# An antibody Fv against the sulfur carrier protein ThiS

The target is ThiS from Betaproteobacteria, a small sulfur carrier protein involved in thiamine biosynthesis. The site spans an N-terminal strand, a neighbouring helix and the loop after it, and reaches toward the C-terminus.

Target sequence: MEIELNGVSRQISHGSSVADLVAALSLTGKALAVAVNREVVSSNRWHEHVLESTDRVDIVRAIGGG

Starting Fv: VH: QVQLVQSGAEVKKPGASVKVSCKAFGYTFTDDLIHWVRQAPGQGLEWVGWIDPEDGETKYAQKFQGRVTMTRDTSISTAYMELSRLRSDDTAVYYCARGLVGRDRDDLDVWGQGTMVTVSS VL: DIQMTQSPSSVSASVGDRVTIACRASQDIWFRVNWYQQRPGKAPQLLIYAADKLESGVPSRFSGSGSGTDFTLTINSLQPEDFATYYCQQYFKGTSTFGGGTKLEIK

All structures here are computed, and each change is judged from its predicted interface rather than by measurement. Numbering runs sequentially along each chain, and antibody residues are marked heavy or light.

In the starting model, the light chain covers the strand around target R10 and the helix around target A24, while acidic residues of heavy CDR-H2 pair with target K30 and R61. Each mutant is made from the best design so far, the baseline, and compared with it.

## The target's strand and basic patch

Light F31D, in CDR-L1, gives a large predicted gain. The phenylalanine simply rests against target R10. The aspartate keeps that contact, adds a salt bridge to it, and hydrogen-bonds to the backbone of target Q11 through both its side chain and its main chain. Light D52 loses its own bridge to R10 amid other shifts, but the new pairing probably more than compensates. This mutant becomes the baseline.

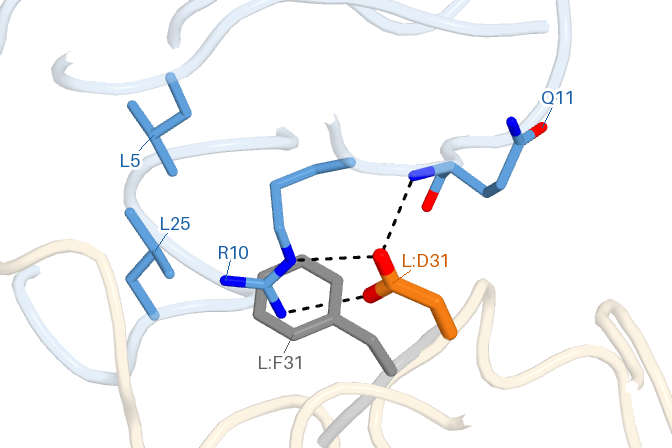
Light F31D near target R10 and Q11, with the old side chain gray, the new one orange and target residues blue. The close-ups each come from a single predicted structure, whose polar contacts are dashed; a bond that most other predictions lack is treated as absent in the text.

Heavy E57D leaves the modelled interface essentially unchanged. Either acid forms a salt bridge with target K30, whose flexible side chain can presumably accommodate the shorter partner. The baseline keeps glutamate.

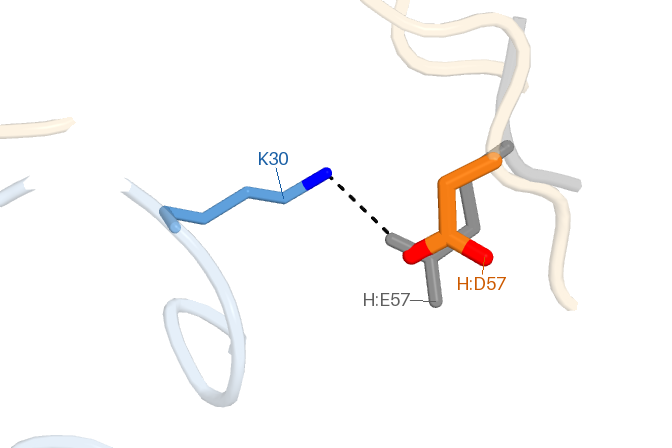
Heavy E57D beside target K30.

With light K53N, in CDR-L2, the modelled interface deteriorates sharply. The lysine lies against target V8 and hydrogen-bonds to the backbone of S9, whereas asparagine only grazes them. It is probably too short to hold this stretch of strand, and lysine stays.

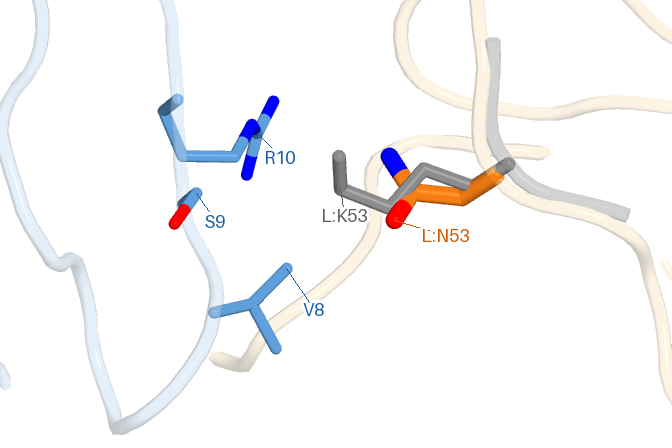
Light K53N alongside target V8, S9 and R10.

## Between helix and strand

Light K93F, in CDR-L3, brings a predicted loss. The ring packs against target A23 and A24, but the main-chain hydrogen bond from this position to A24 disappears. Accommodating the ring may pull the loop out of alignment, and a new hydrogen bond from light Y91 to target R10 does not rescue the mutant.

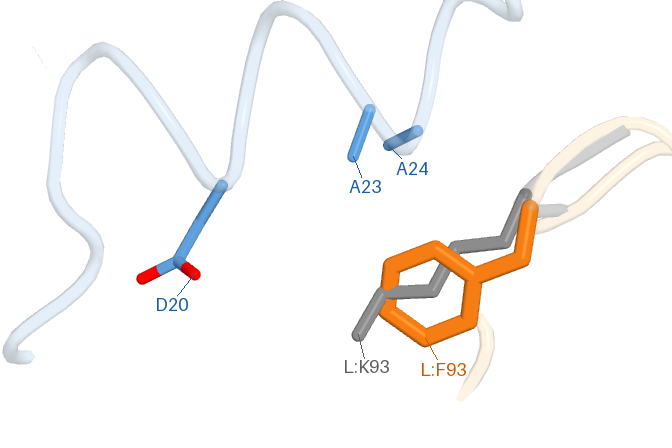
Light K93F by target D20, A23 and A24.

For light A50R, the predicted loss is large. The alanine sits against target R10, and with arginine there the complex has no reliable placement, so new contacts cannot be read. Crowding and repulsion between the two arginines are plausible causes.

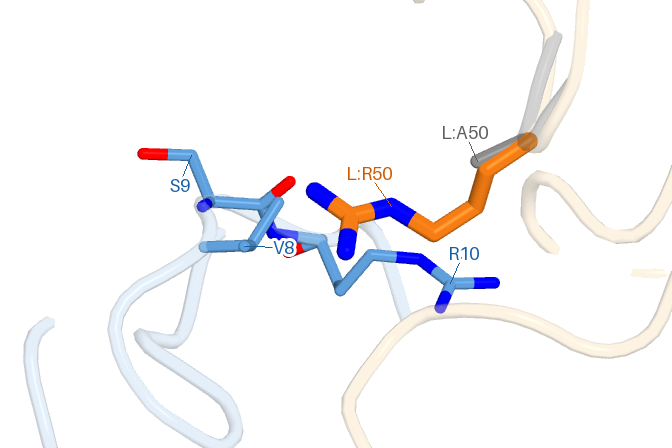
Light A50R overlaid on the baseline pose, with target V8, S9 and R10.

Under heavy G102Q/light R32L, the modelled interface improves. Light R32 contacts target A24 and L25 and hydrogen-bonds to the A24 backbone, but it also puts a positive charge near target R10. Leucine keeps only the packing against A24 and removes that charge. Heavy G102 skims the target, and the glutamine finds no lasting contact. Relief of repulsion is a reasonable explanation, though neither change is tested alone. Both enter the baseline.

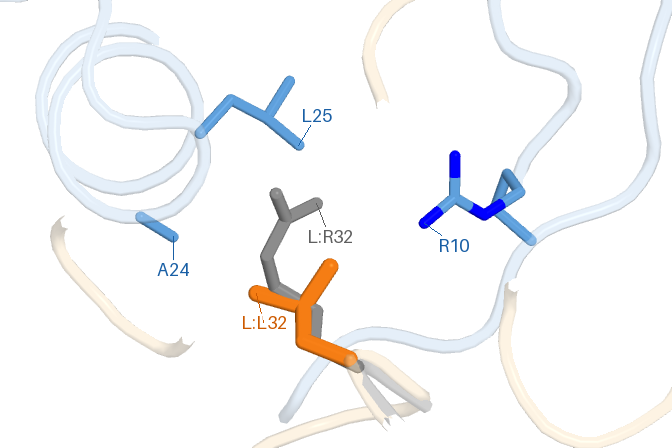
Light R32L among target R10, A24 and L25.

Light D31G makes the modelled interface deteriorate markedly. Glycine gives up the salt bridge to target R10 and the hydrogen bonds to Q11, which it now scarcely reaches. Even the main-chain bond goes, suggesting that the aspartate side chain holds the loop against the strand.

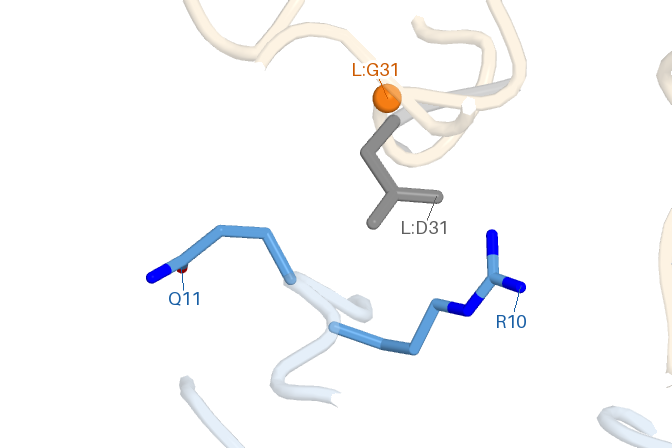
Light D31G facing target R10 and Q11.

Light K93M is about neutral in the prediction, so lysine remains. Methionine packs against target A23 and A24, as phenylalanine does, but preserves the main-chain hydrogen bond to A24. That bond appears to matter more here than either charge or extra packing.

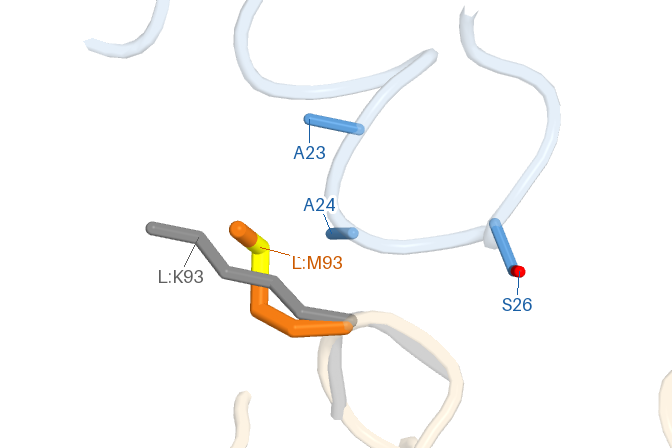
Light K93M near target A23, A24 and S26.

Light L32F yields a predicted gain. Leucine reaches only target A24, while phenylalanine also covers L25, and light Y91 picks up a hydrogen bond to target R10. The ring seems to recover the coverage of the original arginine without its charge. Phenylalanine is carried forward.

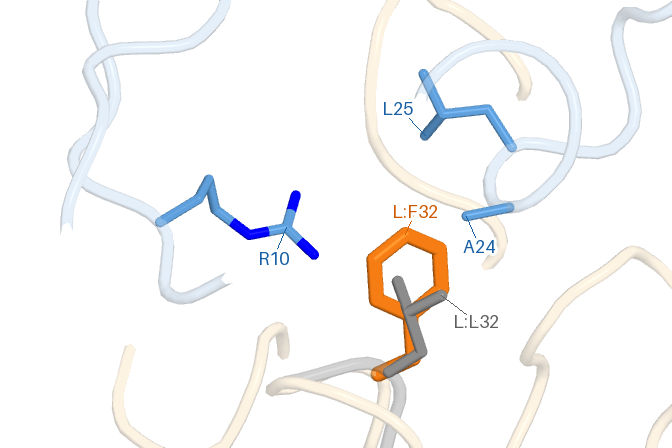
Light L32F with target R10, A24 and L25.

## CDR-L1 and the flanking contacts

Heavy D52Q/light F32W produces a large predicted loss. Heavy D52 forms salt bridges with target K30 and R61, while glutamine offers only a hydrogen bond to K30, although heavy E54 now pairs with R61. The tryptophan adds packing against target R10 and L21 and a hydrogen bond to the A24 backbone. The missing charge is a natural suspect, but an oversized ring could also contribute.

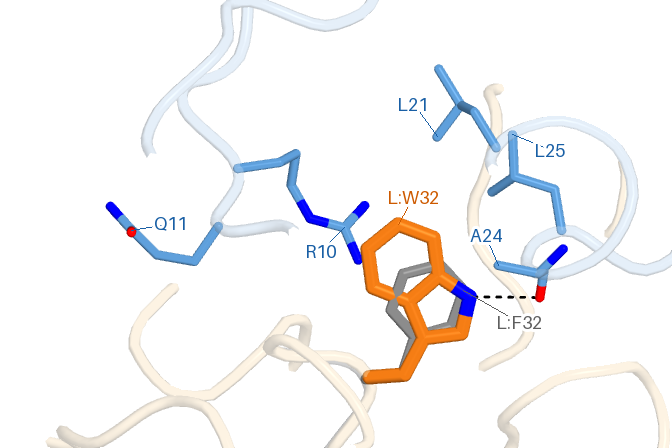
Light F32W amid target R10, Q11, L21, A24 and L25.

With light W30Y, the modelled interface deteriorates steeply. Tryptophan stretches from target I12, S13 and S16 across to D20, L21 and A24 on the helix. Tyrosine retains a hydrogen bond to S13 but packs only along Q11 to S13. Light D31 also loses its main-chain bond to target Q11, so the larger ring may help seat the whole loop.

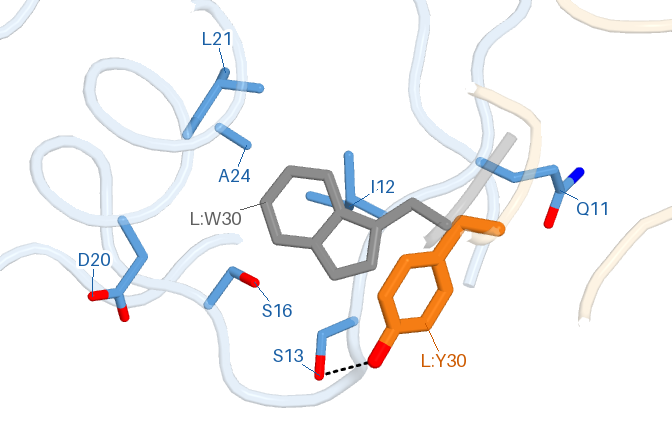
Light W30Y with target I12, S13, D20, L21 and A24.

Light W30H is also a predicted loss. Histidine touches target I12 and S13 and, like tyrosine, misses the helix. It hydrogen-bonds to both the side chain and the backbone of S13, which may be why it costs less than tyrosine.

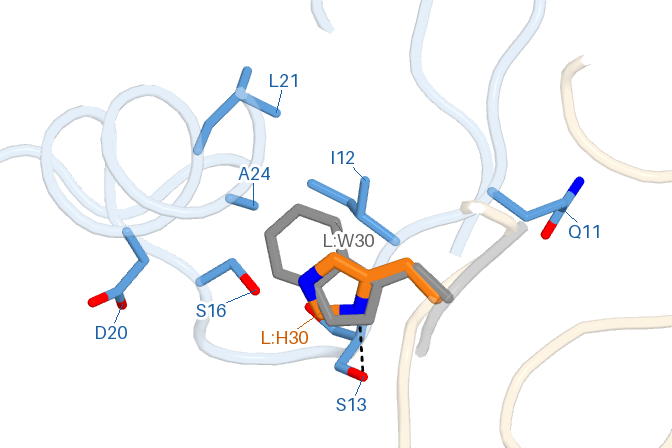
Light W30H near target I12, S13, D20, L21 and A24.

Light F32P causes a large predicted loss. Phenylalanine covers target A24 and L25, but the proline mutant settles into no trustworthy arrangement. Proline removes the aromatic surface and restricts the backbone, which could disturb light W30 and D31 just before it.

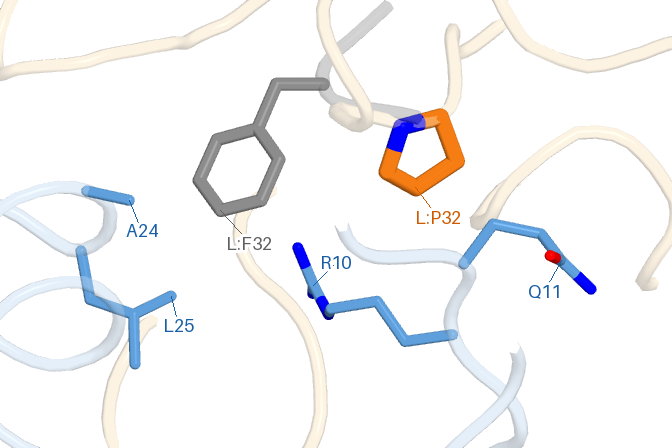
Light F32P by target R10, Q11, A24 and L25.

For light W30L/F92H, the modelled interface deteriorates greatly. Leucine contacts only target Q11 and I12, giving up the helix and the hydrogen bond to S13. Histidine fails to maintain the contact that light F92 makes with target A24. The cost cannot be divided between the changes, though it fits the other replacements of light W30.

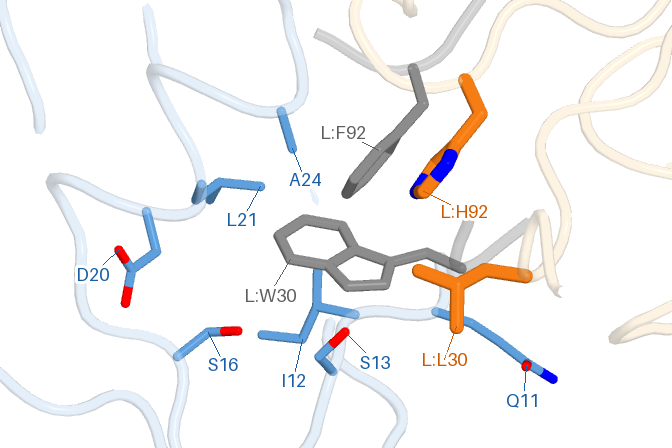
Light W30L/F92H with target Q11, I12, S13, L21 and A24.

## CDR-H3 and the light-chain loops

Heavy D104W/light F92W makes no appreciable difference to the prediction. Heavy D104 touches target L5 and hydrogen-bonds through its backbone to R10. Tryptophan drops that bond and spreads over target L5, N6, L25, L27 and I59, while light W92 keeps the contact with A24. The broader packing brings no net benefit, although opposing effects could be cancelling. Neither change is kept.

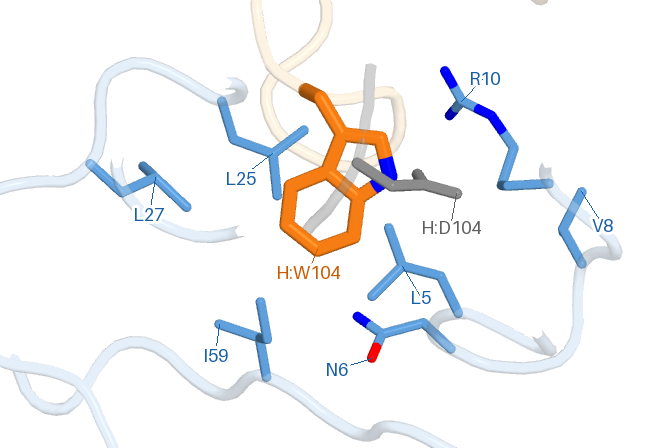
Heavy D104W among target L5, N6, R10, L25, L27 and I59.

Heavy R103Q/light G94N results in a predicted loss. Neither residue at heavy 103 holds a stable contact with the target. Light G94 brushes target A24 and S26, and asparagine brushes only S26. These contacts do not explain the result.

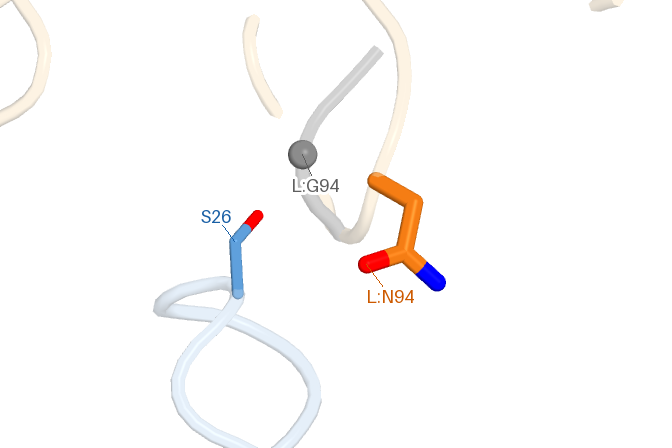
Light G94N next to target S26.

With light K53H, the modelled interface holds roughly steady, and the baseline is retained. Histidine reproduces the lysine's packing against target V8 and its hydrogen bond to the S9 backbone. Set beside the asparagine mutant, this suggests that reach and hydrogen bonding count for more than a full positive charge.

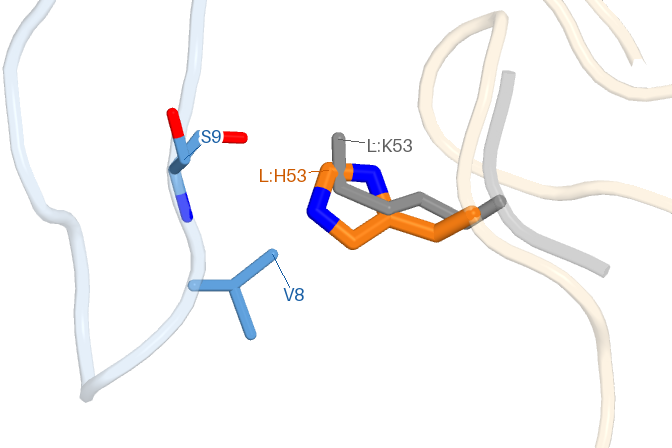
Light K53H against target V8 and S9.

Light D31F/F92N leads to a large predicted loss. No dependable geometry emerges for the complex. The changes remove the aspartate that engages target R10 and Q11 and the ring that rests on A24. The earlier mutants at light 31 make the missing aspartate a likely cause, but the share due to light F92N is unknown.

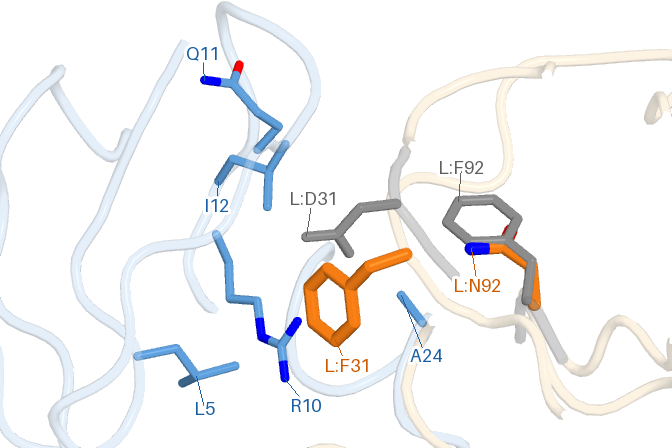
Light D31F/F92N with target R10, Q11, I12 and A24.

## The whole interface

The best design combines heavy G102Q with light F31D/R32F. It shows a large predicted gain over the start, and its interface is modelled with confidence.

Final Fv: VH: QVQLVQSGAEVKKPGASVKVSCKAFGYTFTDDLIHWVRQAPGQGLEWVGWIDPEDGETKYAQKFQGRVTMTRDTSISTAYMELSRLRSDDTAVYYCARGLVQRDRDDLDVWGQGTMVTVSS VL: DIQMTQSPSSVSASVGDRVTIACRASQDIWDFVNWYQQRPGKAPQLLIYAADKLESGVPSRFSGSGSGTDFTLTINSLQPEDFATYYCQQYFKGTSTFGGGTKLEIK

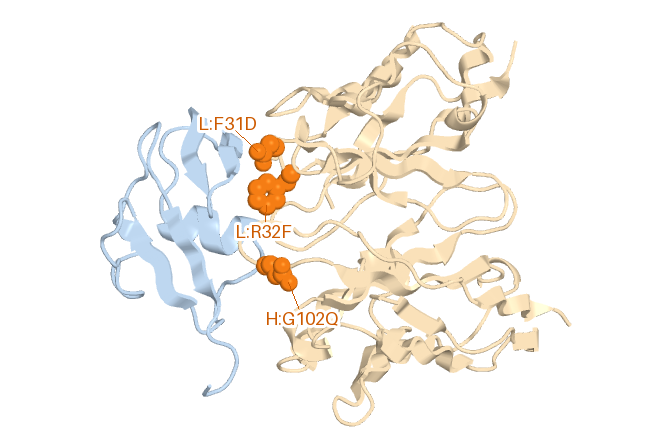
The final complex, with ThiS pale blue, the Fv pale orange and side chains that differ from the start as orange spheres.

The predictions favor a binder built around CDR-L1: tryptophan at light 30 to span strand and helix, aspartate at light 31 to engage target R10 and the Q11 backbone, and phenylalanine at light 32 to cover target A24 and L25. Around this core, they favor a small residue at light 50, a hydrogen-bonding side chain at light 53 that reaches target V8 and S9, and a flexible one at light 93 that preserves the main-chain bond to target A24.

Acidic CDR-H2 residues facing target K30 and R61 and an aromatic ring at light 92 also look worth keeping, though the evidence against removing them comes from paired changes. The models argue against positive charge crowding target R10, smaller side chains at light 30, loss of the aspartate at light 31 and proline at light 32. Extra hydrophobic contact alone does not ensure a predicted gain, particularly when it displaces a backbone hydrogen bond.